Designing a small binder for a Luteitalea protein

Our target is a protein from Luteitalea, annotated as containing an extracellular endo-alpha-(1->5)-L-arabinanase C-terminal domain. Its sequence, possibly a single domain, is: MRQKLSMIAAVLAFAVASLHAADVTGKWTAQVAGRDGQTREQTFTLKADGEKLTGTTSGMQGGADVEIKDGTVKGDDIAFTVVRSFQGQEVKILYKGKVSAGEIKFTSQREGGEPREFTAKRVTS

We start from a helical minibinder of 86 residues: SMSVRELAEILYKMLVKIYEEYKKNEPKNYEKIKNETETVRDYVEIVEDLFEGKMTPEDKELLKKIYKFMKKILKEVEKEEKEEKQ

Here is the predicted structure of the unmutated complex.
């Protein structure tokens, strides 16, 4: 009877296969050029839970961080939306990222606008 | 909804108020005015995003004047901060 040996091999193979997910959870920082060519630090605090991505990004006036919306994780690809406002008028900015070890390559884009590219690095503290 | 001209007027008035309060107050709080000016820069970028592809040359010139004023403020503040240290 070979069933016992087959079950042991299957269990070991299953345990090994469970170690593949890229870990986007954590804090990330980037230097992002504004429209005037001046750069500023933008930070992201991200948490992956299956295919859902939640978190915040740095706000304005050194104030409260802004929650990201509609965050997804699909393999190494992440996406989310940030809403910013002035005088009751809102702009929605779509972020798309490719995650690798210690780095996220982002594109951010307002609908109908030009994409902006930047790279975030994991904060190791 | 507000036009670029109306939003630019608000932003310009904010910078004037920030700068006037900096000039009046002692002791100087260099970090405060830097942070306040950076916040205005963030709002200018929101206006640029809201009106991307919809701005007239006049609209662009209004925002350019605001950028120039912000740069003037930050340059002056950085110079004064340096001089106070040494």
């Amino acid at each position: 009877m070979r069933q016992k040996l087959s079950m042991i091999a299957a269990v070991l193979a299953f345990a090994v296969a469970s170690l593949h997910a890229a870990d986007v959870t954590g804090k990330w920082t980037a230097q992002v050029a504004g429209r005037d060519g001046q750069t500023r630090e933008q930070t992201f605090t991200l948490k992956a839970d299956g295919e859902k991505l939640t978190g915040t990004t740095s706000g304005m006036q050194g104030g409260a961080d802004v929650e990201i919306k509609d965050g997804t994780v699909k393999g190494d690809d992440i996406a989310f939306t940030v809403v910013r406002s002035f005088q009751g008028q809102e702009v929605k900015i779509l972020y798309k990222g490719k995650v690798s070890a210690g780095e996220i390559k982002f594109t951010s884009q307002r609908e109908g606008g030009e994409p902006r590219e930047f790279t975030a690095k994991r904060v190791t503290s | 909804s507000m036009s670029v001209r109306e939003l630019a007027e608000i932003l310009y008035k904010m910078l004037v108020k920030i700068y006037e309060e900096y000039k009046k107050n002692e002791p100087k709080n260099y970090e405060k005015i830097k942070n306040e000016t950076e916040t205005v820069r963030d709002y200018v970028e929101i206006v640029e995003d809201l009106f991307e592809g919809k701005m007239t040359p006049e609209d662009k010139e209004l925002l350019k004047k605001i950028y120039k004023f912000m740069k003037k403020i930050l340059k002056e503040v950085e110079k004064e901060e340096k001089e106070e240290k040494q």

The site spans strands and loops. The target's F86, V91 and M60 offer nonpolar surface, its Q61, Q87 and Q89 offer amides, and its R35, D36, R40 and R110 bring charge. The binder meets them mainly through its first and second helices.

All structures and binding effects here are computed predictions, and none has been measured. Each step alters the best design so far, which we call the reference.

We begin with Y43W and E45D. Once they are in the sequence, predicted affinity is far lower. The binder's Y43 lay against target M60 and F86, and its E45 hydrogen-bonded to the backbone of target R35. The variant cannot be placed reliably, so we can only suspect that the larger ring fits poorly or the shorter acid falls short. We keep the starting design.

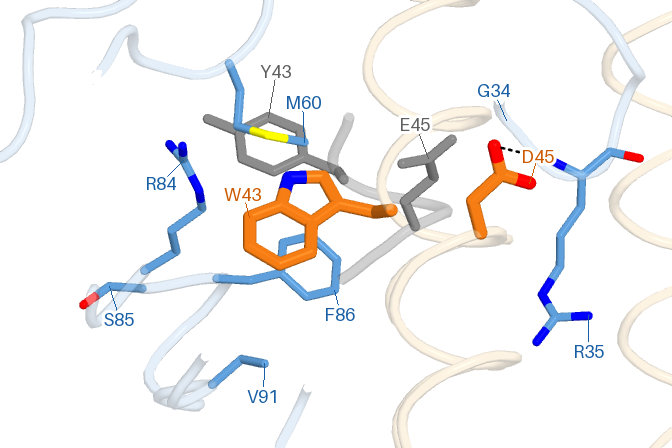
Y43W and E45D, old side chains in gray and new in orange, with target R35, M60 and F86 in blue. Throughout, dashed lines are the polar contacts of just the one model drawn; the description keeps to bonds found in a majority of the models.

Next come L7V and Y67V. Modelled binding seems weaker than for the reference. In the first helix, valine still reaches target F86 but no longer Q87, and in the third, removing the tyrosine ends a contact with target D36. Smaller side chains probably cover too little surface, though either change could be responsible. Neither stays.

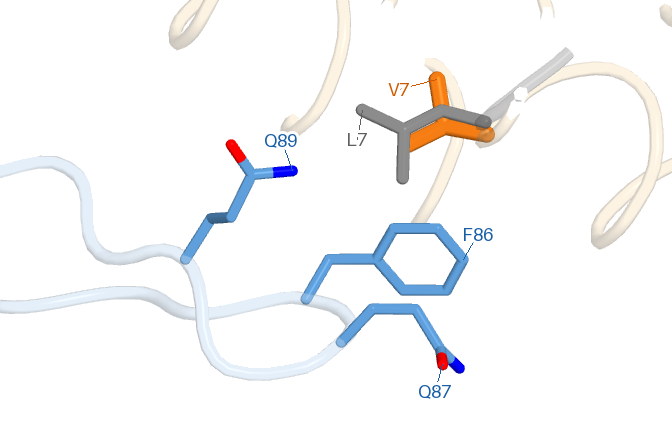
L7V with target F86, Q87 and Q89.

Now, when it comes to L11Y and L50F, predicted binding gets much worse. The binder's L11 rested on target F86, and its L50 on target Q89 and V91. No dependable complex emerges for the variant. Aromatic rings may be too bulky here, and we keep both leucines.

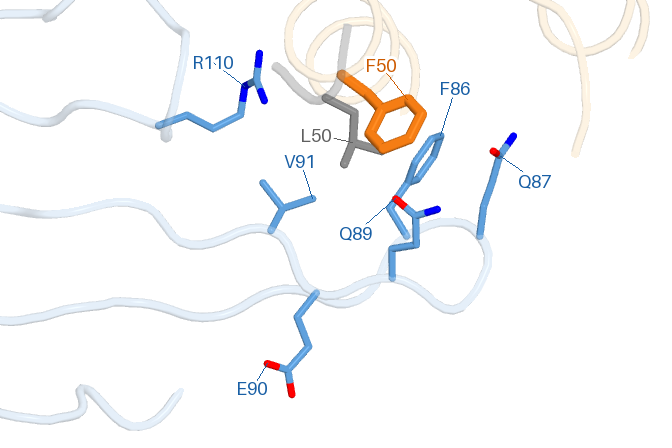
L50F with target F86, Q89 and V91.

The next step pairs Y43L with E45W. According to the prediction, this variant binds worse than the reference. Leucine retains the contacts with target M60 and F86, while tryptophan leans on target G34 and R40 and gives up the hydrogen bond to R35. The binder's I46 also slips off target F86, as it did with L7V and Y67V, so looser packing there may contribute. We discard the pair.

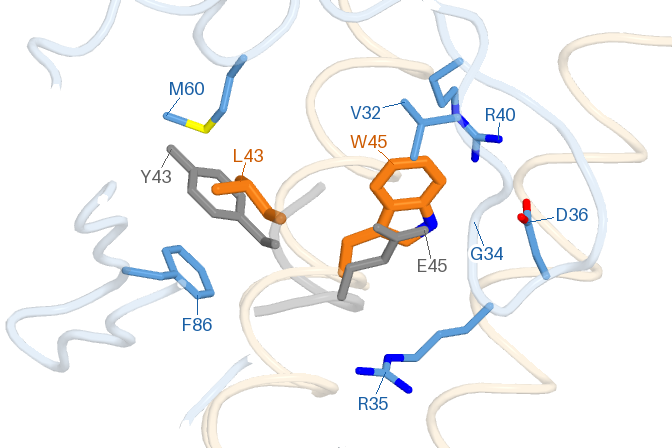
Y43L and E45W with target G34, R35, R40, M60 and F86.

With T39Q and D59E in the sequence, affinity is expected to be higher. In the second helix, glutamine preserves threonine's hydrogen bond to the backbone of target Q61, and the binder's N35 and D42 now hydrogen-bond to that residue too. Position 59, in the third helix, makes no lasting contact either way. The richer polar network is a plausible cause, although the changes are not tested apart. This variant becomes the reference.

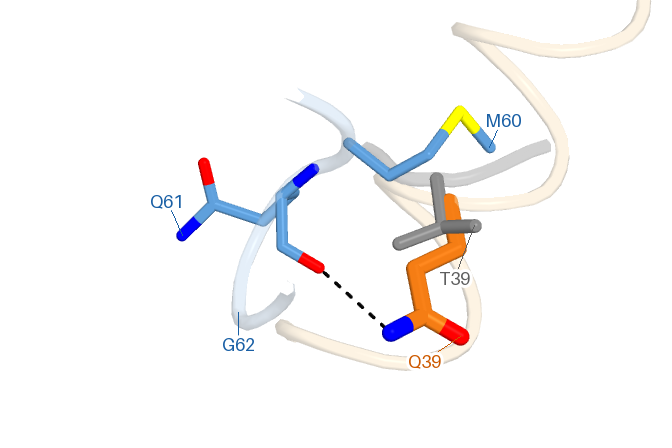
T39Q with target M60, Q61 and G62.

For R41W with E45S, computed binding strength seems level with the reference. The binder's R41 loses its salt bridge to target D36, and its E45 loses its links to target R35 and R40. Both replacements engage target Q61 instead, tryptophan by packing and serine by a hydrogen bond, while the binder's N35 and Q39 give up their bonds to it. Gains may offset losses, and the reference stands.

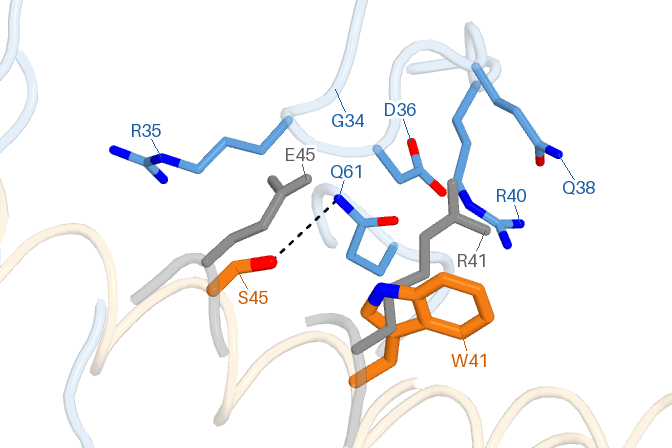
R41W and E45S with target R35, D36, R40 and Q61.

Turning to N35S and D42F, predicted binding stays where it was. Serine only grazes target Q61. Phenylalanine sacrifices the salt bridge to target R40 and the bond to the Q61 backbone, but lies against target M60 and R84. Added packing may compensate for the polar losses. We take neither change forward.

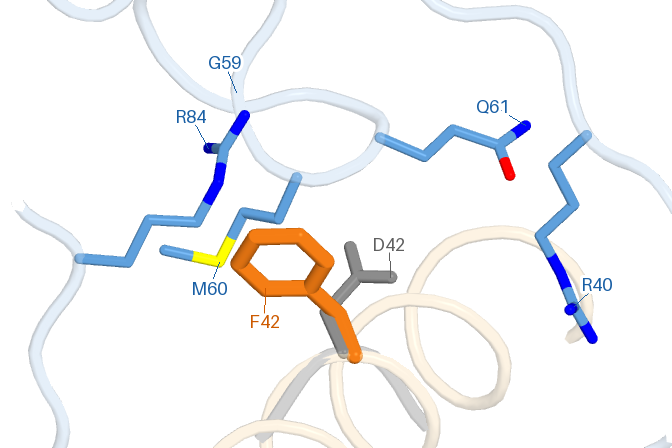
D42F with target R40, M60, Q61 and R84.

Then we have I10Q and N35Q, a variant predicted to bind worse than the reference. The binder's I10 sat against target Q87, which glutamine hardly reaches, and the longer amide at 35 loses its hydrogen bond to target Q61. Since that bond was dispensable in the previous step, suspicion falls more on losing the isoleucine. Both changes are dropped.

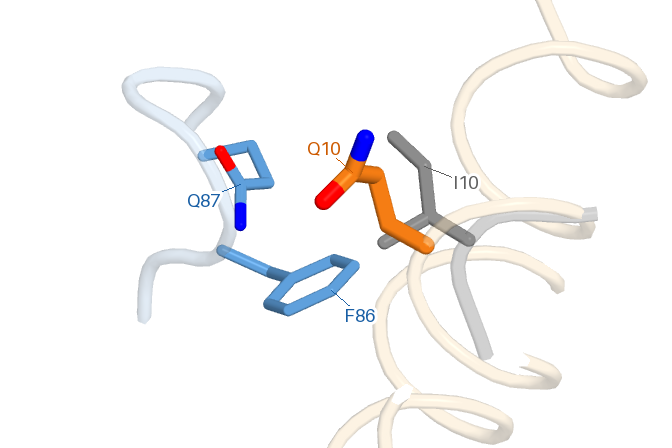
I10Q with target F86 and Q87.

Once E21K and E48Y are in place, predicted affinity is higher. Position 21, in the first helix, has no regular partner on the target. Tyrosine 48, in the second, lies against target R35 as glutamate did, and an aromatic face suits arginine's flat, charged end. The binder's E45 gains a salt bridge to that arginine, and its D49 reaches target I93. A better setting for R35 may explain the gain, but credit belongs to the pair, which enters the reference.

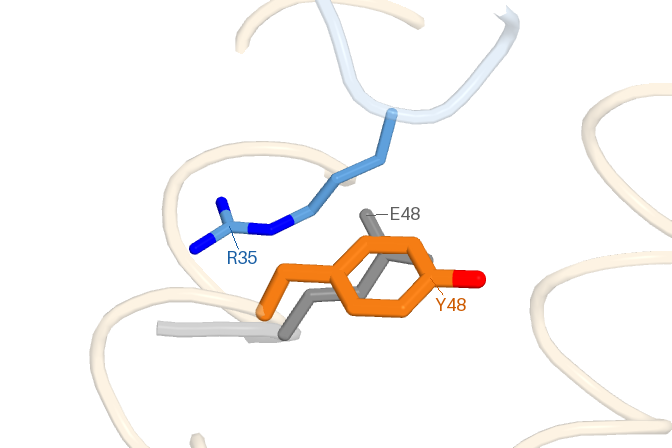
E48Y with target R35.

Modelled binding for E38L with K54S appears level with this reference. Leucine stays against target Q61 but cannot form a salt bridge to target R40, and the binder's R41 and D42 lose their bridges too. In possible compensation, the binder's E45 pairs with R40, and serine removes a positive loop charge near target R110. The reference is unchanged.

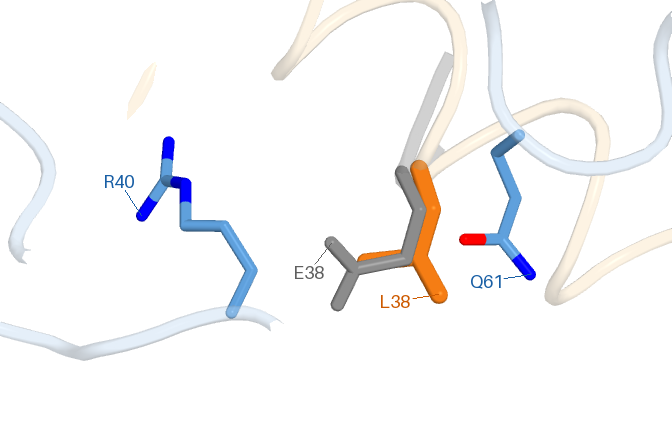
E38L with target R40 and Q61.

As for I10T and V47F, computed binding gets far worse. Threonine still touches target Q87, but phenylalanine loses valine's contact with target F86, and the binder's N-terminus lets go of target Q87 and Q89. Perhaps the large ring cannot fit in valine's space and disturbs this end of the interface. We keep neither change.

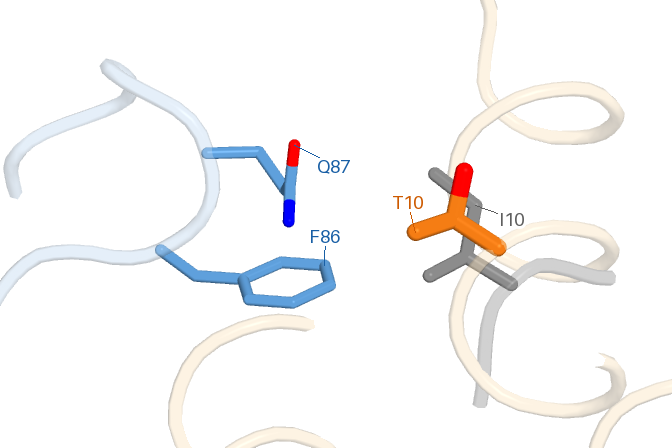
I10T with target F86 and Q87.

Next are I10M and E45D. The prediction has this variant binding worse than the reference. Methionine maintains contact with target Q87, while aspartate abandons target G34 and R35 for a salt bridge with R40. The binder's E38, R41 and D42 lose their bridges, but similar losses were tolerated with E38L and K54S, so they are unlikely to be the whole explanation. We set the pair aside.

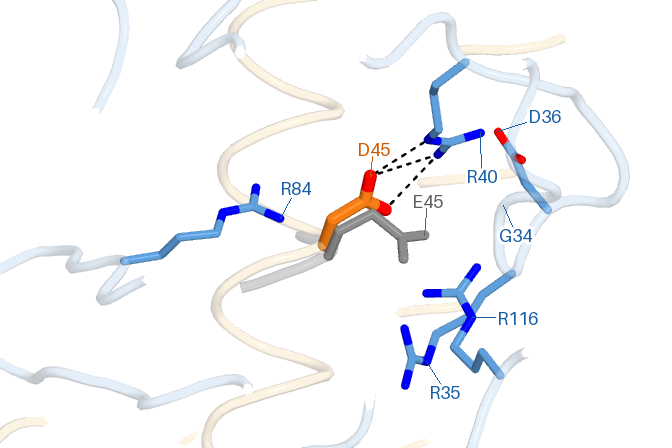
E45D with target G34, R35, D36 and R40.

With M2S and L50M in the sequence, affinity is expected to be unchanged. Serine loses contact with target Q87 but keeps the backbone hydrogen bond to Q89, which needs no particular side chain. Flexible methionine at 50 covers target Q89 and V91 and reaches F86, apparently a fair substitute for leucine. We stay with the reference.

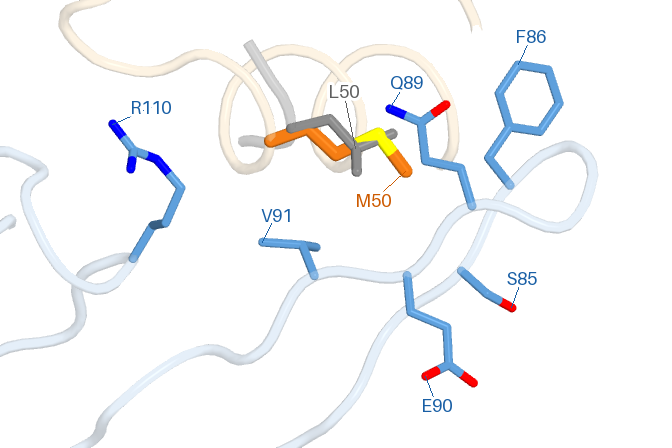
L50M with target F86, Q89 and V91.

For M2Q with K71I, predicted binding seems weaker than for the reference. Like serine, glutamine keeps the backbone bond to target Q89 and loses Q87. Position 71, in the third helix, has no settled contact before or after. The binder's D49 leaves target I93, but the contacts do not clearly explain the decline. Neither change is kept.

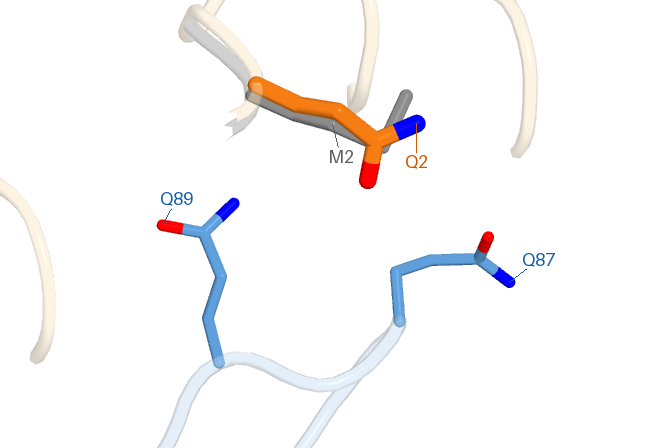
M2Q with target Q87 and Q89.

When it comes to R41Y and D42S, modelled binding gets worse. Tyrosine rests against target D36 and R40, and serine against target M60, but the salt bridges at both positions disappear. The binder's N35, Q39 and position 42 also lose their hydrogen bonds to target Q61. Unlike the earlier replacements at 41 and 42, these seem to offer too little in return, and we drop them.

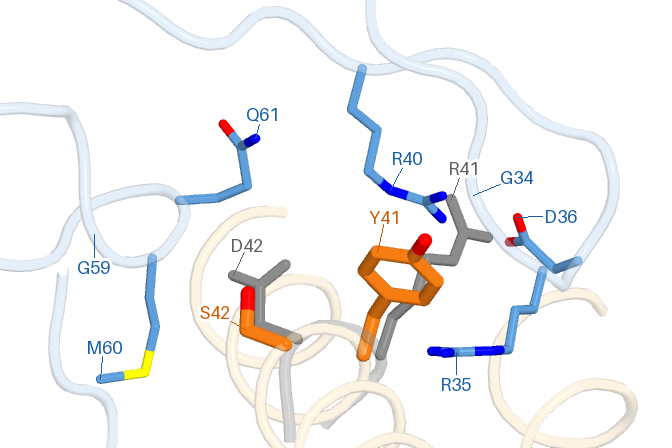
R41Y and D42S with target D36, R40, M60 and Q61.

Now take E38I and R41K. According to the prediction, this variant binds worse than the reference. The salt bridges to target R40 and D36 are gone: isoleucine only brushes target Q61, and lysine scarcely meets D36 despite sharing arginine's charge. The binder's N35 and Q39 again lose their bonds to Q61, which may be part of the cost. These changes are not kept.

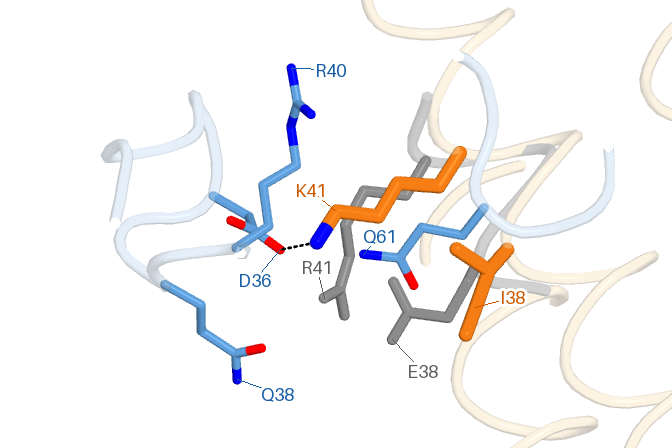
E38I and R41K with target D36, Q38, R40 and Q61.

The best design therefore carries E21K, T39Q, E48Y and D59E. Its interface is modelled with confidence, and it is predicted to bind far better than the start. Its sequence is: SMSVRELAEILYKMLVKIYEKYKKNEPKNYEKIKNETEQVRDYVEIVYDLFEGKMTPEEKELLKKIYKFMKKILKEVEKEEKEEKQ

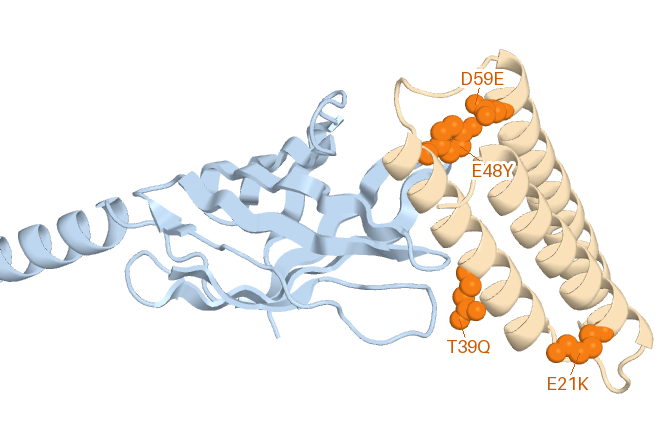
The final complex, target in pale blue and binder in pale orange, with the side chains changed by E21K, T39Q, E48Y and D59E as orange spheres.

So what does this target want? Around its F86, Q87 and V91, the predictions favor fitted nonpolar side chains: the binder's L7, I10, L11, I46, V47 and L50, together with Y43. Methionine is tolerated at 50, but every large loss involves a bigger aromatic at 11, 43, 47 or 50, and every variant replacing I10 fares worse.

Along the second helix, they favor hydrogen bonds to target Q61 from the binder's N35, Q39 and D42, and a ring and acids, Y48, E45 and D49, around target R35. Aspartate at 45 is best avoided. The salt bridges from the binder's E38, R41 and D42 seem exchangeable when other contacts compensate, whereas variants that largely release Q61 fall behind. Because every change came with a partner, these preferences for single positions remain inferences.